Interviewer: A tyrosine sits on a helix at the site we are discussing on NusB, a transcription antitermination protein from Rhodospirillales. The binder is a 93-residue minibinder.

The target sequence is MTVNPSVARRSAARLVAVQVLYQMEMTATSAEQALVDDRDRRSEAKRGPIAEPDSSLLGRIVRGVSADTKPLDLRIGDALSGDWTVERLEAVLRAILRAGAWELEARPQTPARVCISEWVDVAHAFYSGPEPGLVNAVLDRLGQAIRPGEMGRGN

The starting binder is MKTQEELNREIIEVLDSVEPEDIEEKLERAAALLRELRRLSPNSKSLIMVVPDPEDPDLAYAQFMVVVRNPGGGPRFRYFVFRLDKEQARRLL

Co-folded model of the target and the binder:
């Protein structure tokens, strides 16, 4: 199976963005420093298993999430069920939901169902349990709120 | 009973010792140690990522991000990348 190189670079950007956001949270580093650290690491290690990420998309995700973390968390919290809060989520899962919520709002050029599918695929890279399903449900609910015409609005 | 630091060190030692003939056993052991670490500390900083190999549908890459102590600063990550059978890689998660 052959994947379009630009699609592969964007998918890689989403995966790397989660790693960078996770590093930022675990080490309390700024977006700019974490992006530098990631670039340096990938240059030195001659790459991990991920295609070369689309650097523009990677930078936009990381900076966008960092700039708007509180509004994103409020939206995610409203979409979580029961007593769950964003703070109770495992950190990788939190990073995925923040990035997905950001992209749904910030990148209307990517169809909502494609965006959601890509972030569910990212979740599959980190989880074998129910977490990808949770990502799908939360982002679908956010997509209906952010892009109601595109999501088929359920009528 | 092992501490978080001891578990992280053991994960690194196992991953550093991987050879082609024992990759599956060693990665399963590293993953088990990582699960133990997460059980003791839900905010564990080490994790595994598994992605399909785009060139071979029977294979996948497993990447371990493992916390190491930075001599002059805070924690940083060391990365280990392995290519192995897709089903076996998926079981690591």
């Amino acid at each position: 199976m052959t994947v379009n190189p630009s699609v592969a670079r964007r998918s890689a950007a989403r995966l790397v963005a989660v790693q960078v956001l996770y590093q930022m949270e675990m080490t309390a580093t700024s977006a700019e420093q974490a992006l530098v650290d990631d670039r340096d690491r990938r240059s030195e290690a001659k790459r991990g298993p991920i295609a070369e990420p689309d650097s523009s998309l990677l930078g936009r995700i990381v900076r966008g999430v960092s700039a708007d973390t509180k509004p994103l968390d409020l939206r995610i919290g409203d979409a979580l069920s029961g007593d769950w809060t964003v703070e109770r989520l495992e950190a990788v899962l939190r990073a995925i939901l923040r990035a997905g919520a950001w992209e749904l709002e910030a990148r209307p050029q990517t169809p909502a169902r494609v965006c959601i599918s890509e972030w569910v695929d990212v979740a599959h890279a980190f989880y074998s349990g129910p977490e990808p399903g949770l990502v799908n449900a939360v982002l679908d609910r956010l997509g209906q709120a952010i892009r109601p015409g595109e999501m088929g609005r359920g009528n | 009973m092992k501490t978080q630091e001891e578990l992280n060190r053991e994960i690194i030692e196992v991953l550093d010792s991987v050879e082609p003939e024992d990759i599956e056993e060693k990665l399963e052991r590293a993953a088990a140690l990582l699960r133990e670490l997460r059980r003791l500390s839900p905010n564990s900083k080490s994790l595994i990522m598994v992605v399909p190999d785009p060139e071979d549908p029977d294979l996948a890459y497993a990447q371990f991000m493992v916390v190491v102590r930075n001599p002059g600063g805070g924690p940083r990550f060391r990365y280990f990348v392995f290519r192995l059978d897709k089903e076996q890689a998926r079981r690591l998660l």

How do they meet?

Designer: Every structure and binding effect here is computed, not measured. That tyrosine is the target's Tyr22. On the binder's first strand, Leu47 lies against it and the target's Val92 and Phe126, Met49 covers a neighbouring patch, and Val50 pairs its backbone with target Ala125.

Interviewer: Would you expect the V51A+M65K variant to bind less well than the starting design?

Designer: Yes, far weaker binding is predicted. Originally, binder Val51 touches target Leu15 and Pro49, while Met65, on the binder's second strand, meets target Gln19 and Tyr22. The variant has no reliable docked position. Lost nonpolar surface or a partly buried charge could be responsible, but the mutations cannot be judged separately.

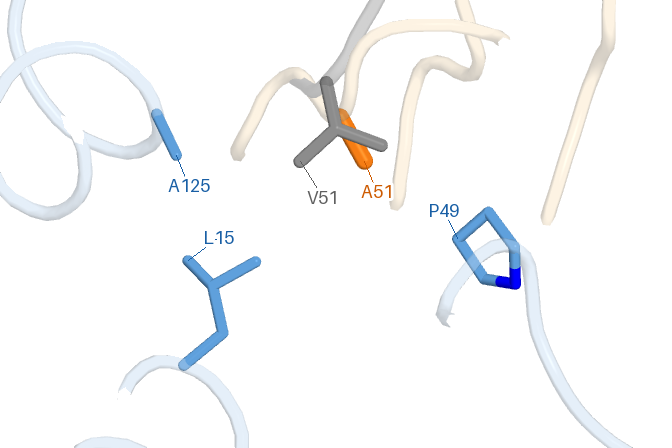
V51A overlaid on the earlier pose near target Leu15, Pro49 and Ala125, with the old side chain gray, the new one orange and target residues blue. Each close-up shows one of several predicted models, with close polar atoms joined by dashes; the text follows the consensus of the predictions, so the two can differ.

Interviewer: Could Y79R strengthen binding?

Designer: No, it is predicted to weaken it. Tyr79, on the binder's third strand, rests against target Arg41 and hydrogen-bonds to it. Arginine only grazes the target's Arg41, Ala45, Gly48 and Pro49. Losing that bond and bringing two positive charges together probably both hurt.

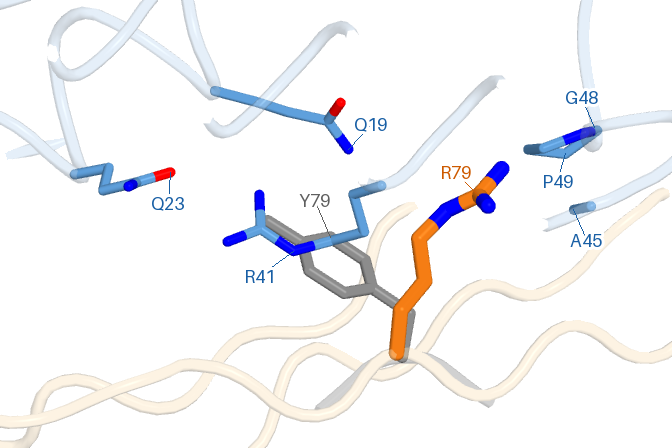
Y79R near target Arg41, Ala45, Gly48 and Pro49.

Interviewer: Tell me whether L47F gains or loses affinity.

Designer: It loses a great deal of predicted affinity. Phenylalanine meets target Tyr22, Val92 and Phe126 just as leucine does, so the contacts do not explain the drop.

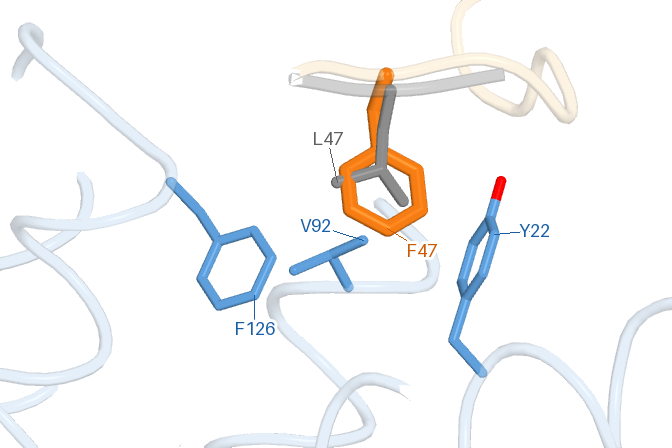
L47F among target Tyr22, Val92 and Phe126.

Interviewer: Is F77I expected to bind less well than the starting design?

Designer: No, better binding is predicted, and this becomes the current lead. On the third strand, phenylalanine touches target Tyr22, Gln23 and Met26; isoleucine keeps the first two and exchanges Met26 for Thr27. Binder Val67 now covers that methionine, binder Ser46 gains a backbone hydrogen bond to target Tyr22, and binder Met49 reaches target Leu15. The smaller, branched side chain may let the sheet settle against the target helix.

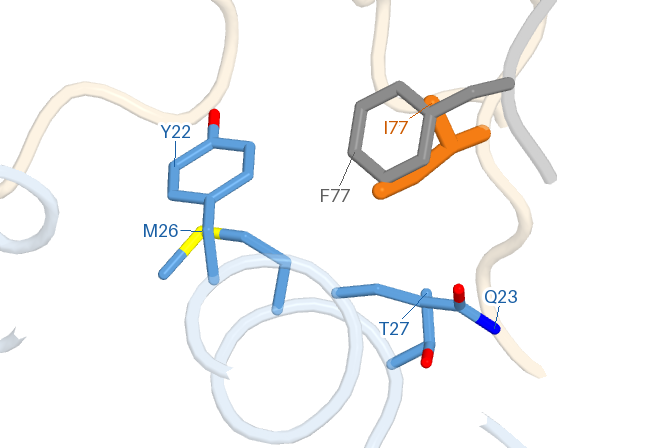
F77I beside target Tyr22, Gln23, Met26 and Thr27.

Interviewer: Could M49F boost binding?

Designer: No, modelled binding falls. Binder Met49 spans target Leu15, Gln19, Pro49, Ile50, Ala125 and Phe126. Phenylalanine keeps all but Leu15. A flexible chain probably follows this uneven surface better than a rigid ring.

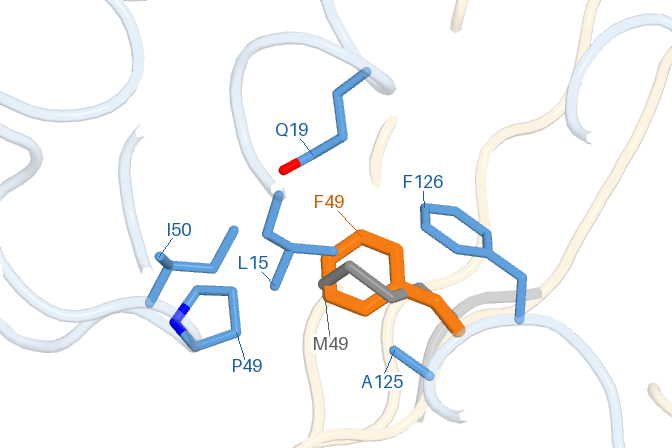
M49F among target Leu15, Gln19, Pro49, Ile50, Ala125 and Phe126.

Interviewer: Does I48E+L93E gain or lose affinity?

Designer: It is predicted to lose heavily. In the current lead, Ile48 on the first strand skims target Ala125 and Phe126, and the binder's terminal Leu93 leans on that phenylalanine. With both glutamates, the binder cannot be placed with confidence. Carboxylates are costly to pull out of water onto a nonpolar patch, which may explain this, though neither mutation is isolated.

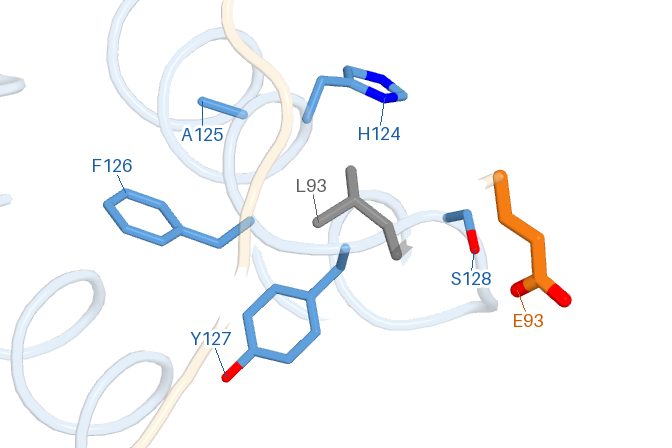
L93E overlaid on the earlier pose, beside target His124 through Ser128.

Interviewer: Should K45G bind less well than the current lead?

Designer: No, it is expected to bind better, and it is carried forward. Lys45, in a binder loop, touches target Met26 and hydrogen-bonds through its backbone to target Tyr22. Glycine keeps only the bond. Binder Gln63 gains a hydrogen bond to target Gln19, and binder Met65 shifts from that glutamine to target Phe126, although binder Ser46 loses its bond. Glycine's backbone freedom may permit a better overall fit.

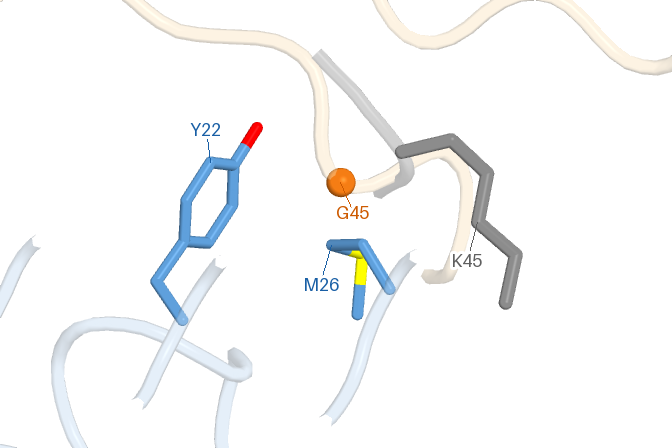
K45G near target Tyr22 and Met26.

Interviewer: Could M49A tighten binding?

Designer: No, computed binding is much weaker. Of methionine's broad patch, alanine retains only target Phe126. Binder Val51 also leaves target Pro49, and binder Ile77 leaves target Tyr22. Despite new contacts at the edges, a methyl group probably leaves the centre underfilled.

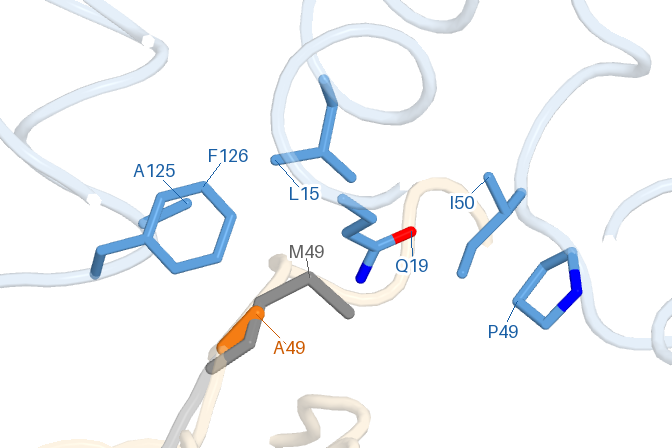
M49A with target Leu15, Gln19, Pro49, Ile50, Ala125 and Phe126.

Interviewer: Tell me whether L47M gains or loses affinity.

Designer: Neither; predicted affinity is about level, so leucine stays. Methionine keeps target Val92 and Phe126 but drops Tyr22, and binder Met49 loses target Ala125. Another nonpolar chain seems adequate here.

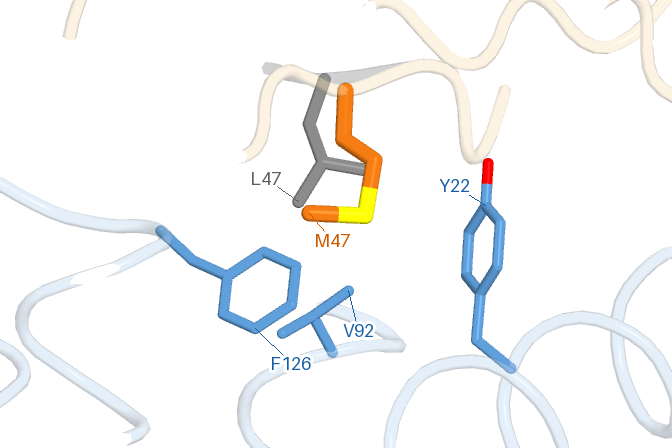
L47M beside target Tyr22, Val92 and Phe126.

Interviewer: Would you expect P42R to bind less well?

Designer: Yes, weaker binding is predicted. The binder's loop proline just brushes target Glu90. Arginine extends toward target Trp84, Arg88, Glu90 and Ala91 without engaging any firmly, while binder Met65 trades target Tyr22 and Phe126 for Gln19. Proline's rigidity may help hold the loop in a useful shape.

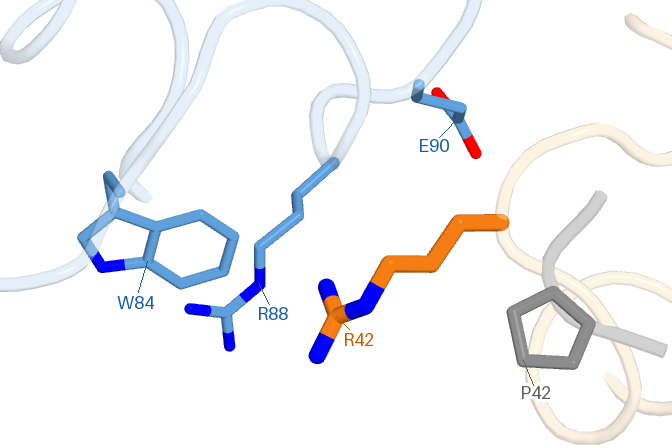
P42R near target Trp84, Arg88 and Glu90.

Interviewer: Could L40R+S46A boost binding?

Designer: Yes, a boost is predicted, and both mutations join the current lead. Position 40, on the binder's second helix, has no lasting target contact before or after. At position 46, serine's glancing contact with target Tyr22 becomes a backbone hydrogen bond. Nearby, binder Pro42 pairs its backbone with target Ala91, binder Arg38 meets target Glu90, and binder Asn43 meets target Met26, though binder Met49 releases target Leu15 and Gln19. The loop seems to reseat, but either mutation could be the cause.

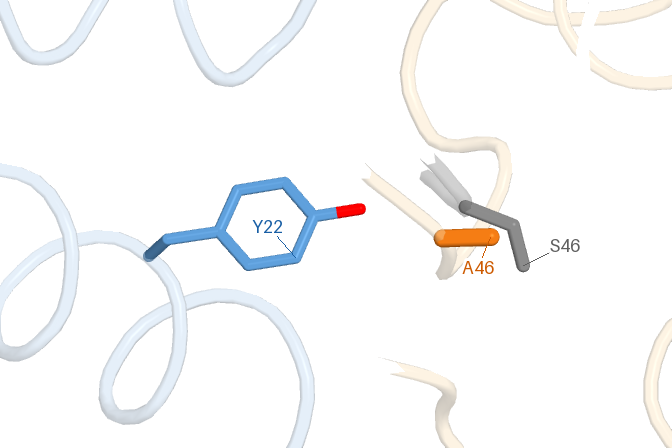
S46A beside target Tyr22.

Interviewer: Does N43L+L93A gain or lose affinity?

Designer: It loses predicted affinity. In the binder loop, leucine still touches target Met26 but cannot make asparagine's hydrogen bond to target Arg94. At the binder's end, alanine gives up target Phe126, keeps Tyr127 and adds a backbone bond to Ser128. Binder Arg90 also loses its bond to the backbone of target His124. Either the polar or the nonpolar losses could matter.

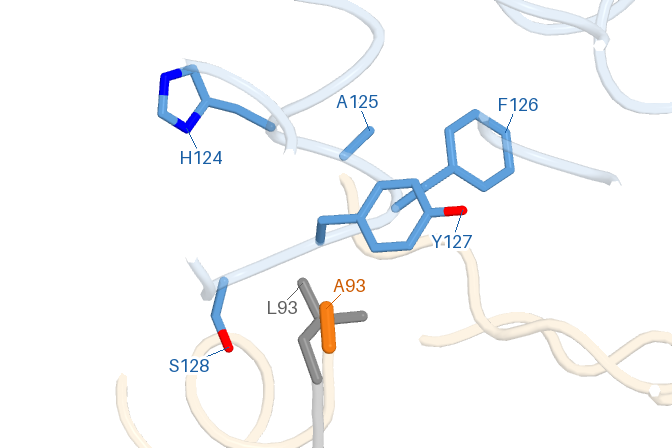
L93A beside target His124 through Ser128.

Interviewer: Is Y61H+Q63M expected to bind less well than the current lead?

Designer: No, comparable binding is predicted, and the current lead stands. Both second-strand positions lie against target Pro49 before and after. That proline ring apparently accepts varied neighbours.

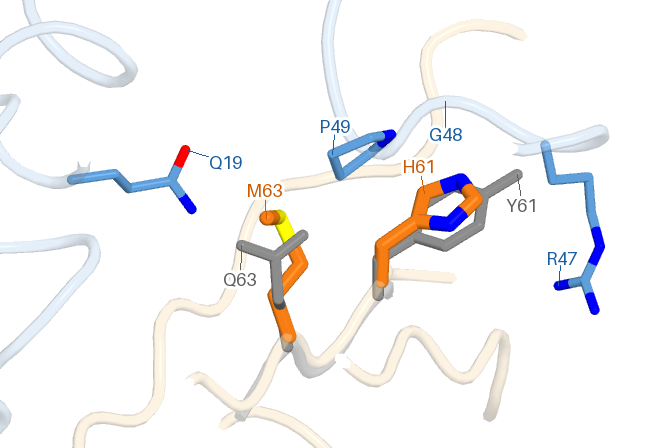
Y61H+Q63M near target Gln19, Arg47, Gly48 and Pro49.

Interviewer: Could R38K+S44A strengthen binding?

Designer: No, modelled binding stays level, and neither is kept. On the binder's second helix, lysine preserves arginine's salt bridge to target Glu90. In the loop, Ser44 only skims target Tyr22 and Glu90; alanine gains a backbone bond to that tyrosine as binder Gly45 loses one, possibly an even trade.

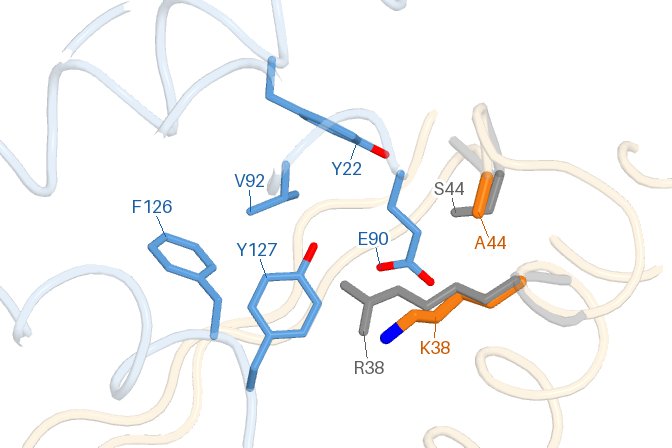
R38K+S44A with target Tyr22, Glu90, Val92, Phe126 and Tyr127.

Interviewer: Tell me whether Q63V gains or loses affinity.

Designer: Neither, by prediction, so glutamine remains. Valine gives up the contact with target Pro49 and scarcely reaches target Gln19. This side chain seems to contribute little in the current lead.

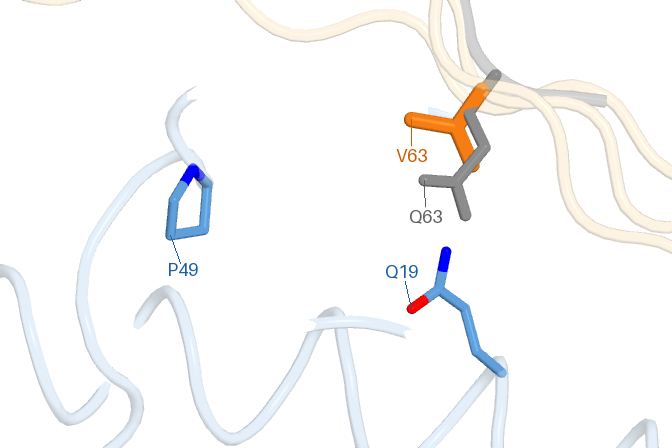
Q63V near target Gln19 and Pro49.

Interviewer: Would you expect L47W to bind less well?

Designer: No, similar binding is expected, and leucine is retained. Tryptophan keeps target Tyr22, Val92 and Phe126 and adds Gln19. Binder Met65 moves from that glutamine to target Tyr22, and binder Arg69 bonds to the backbone of target Met26. Since this larger ring is tolerated, neither bulk nor aromaticity alone explains phenylalanine's result.

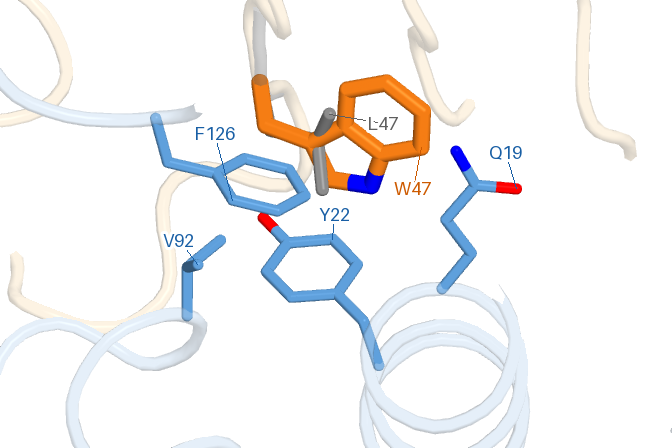
L47W among target Gln19, Tyr22, Val92 and Phe126.

Interviewer: Which design comes out best overall?

Designer: The one carrying L40R+K45G+S46A+F77I. It is predicted to bind far better than the start, with a confidently modelled interface.

Its sequence is MKTQEELNREIIEVLDSVEPEDIEEKLERAAALLRELRRRSPNSGALIMVVPDPEDPDLAYAQFMVVVRNPGGGPRIRYFVFRLDKEQARRLL

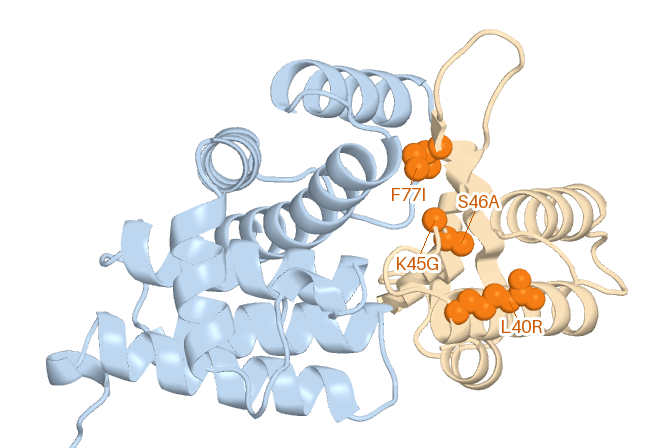
The whole final complex, with the target pale blue, the binder pale orange and side chains that differ from the start as orange spheres.

Interviewer: What does this target want from a binder?

Designer: The predictions favor a nonpolar strand paired with target Ala125 and covering target Phe126. On that strand, position 49 prefers methionine to alanine or phenylalanine, while 47 accepts leucine, methionine or tryptophan, but not phenylalanine. On the binder's third strand, they favor isoleucine over phenylalanine at 77, and tyrosine at 79 facing target Arg41.

Around target Tyr22, they favor small binder residues offering backbone hydrogen bonds: Gly45 and, judged only alongside Arg40, Ala46. Binder Pro42 appears worth keeping, as perhaps are Asn43 and Leu93. Either arginine or lysine at 38 can pair with target Glu90, and binder positions 61 and 63 look permissive.

They disfavor hollowing out the centre or setting arginine against target Arg41. Less certainly, because the evidence comes from paired mutations, they also disfavor new charges against the nonpolar surface around target Tyr22 and Phe126.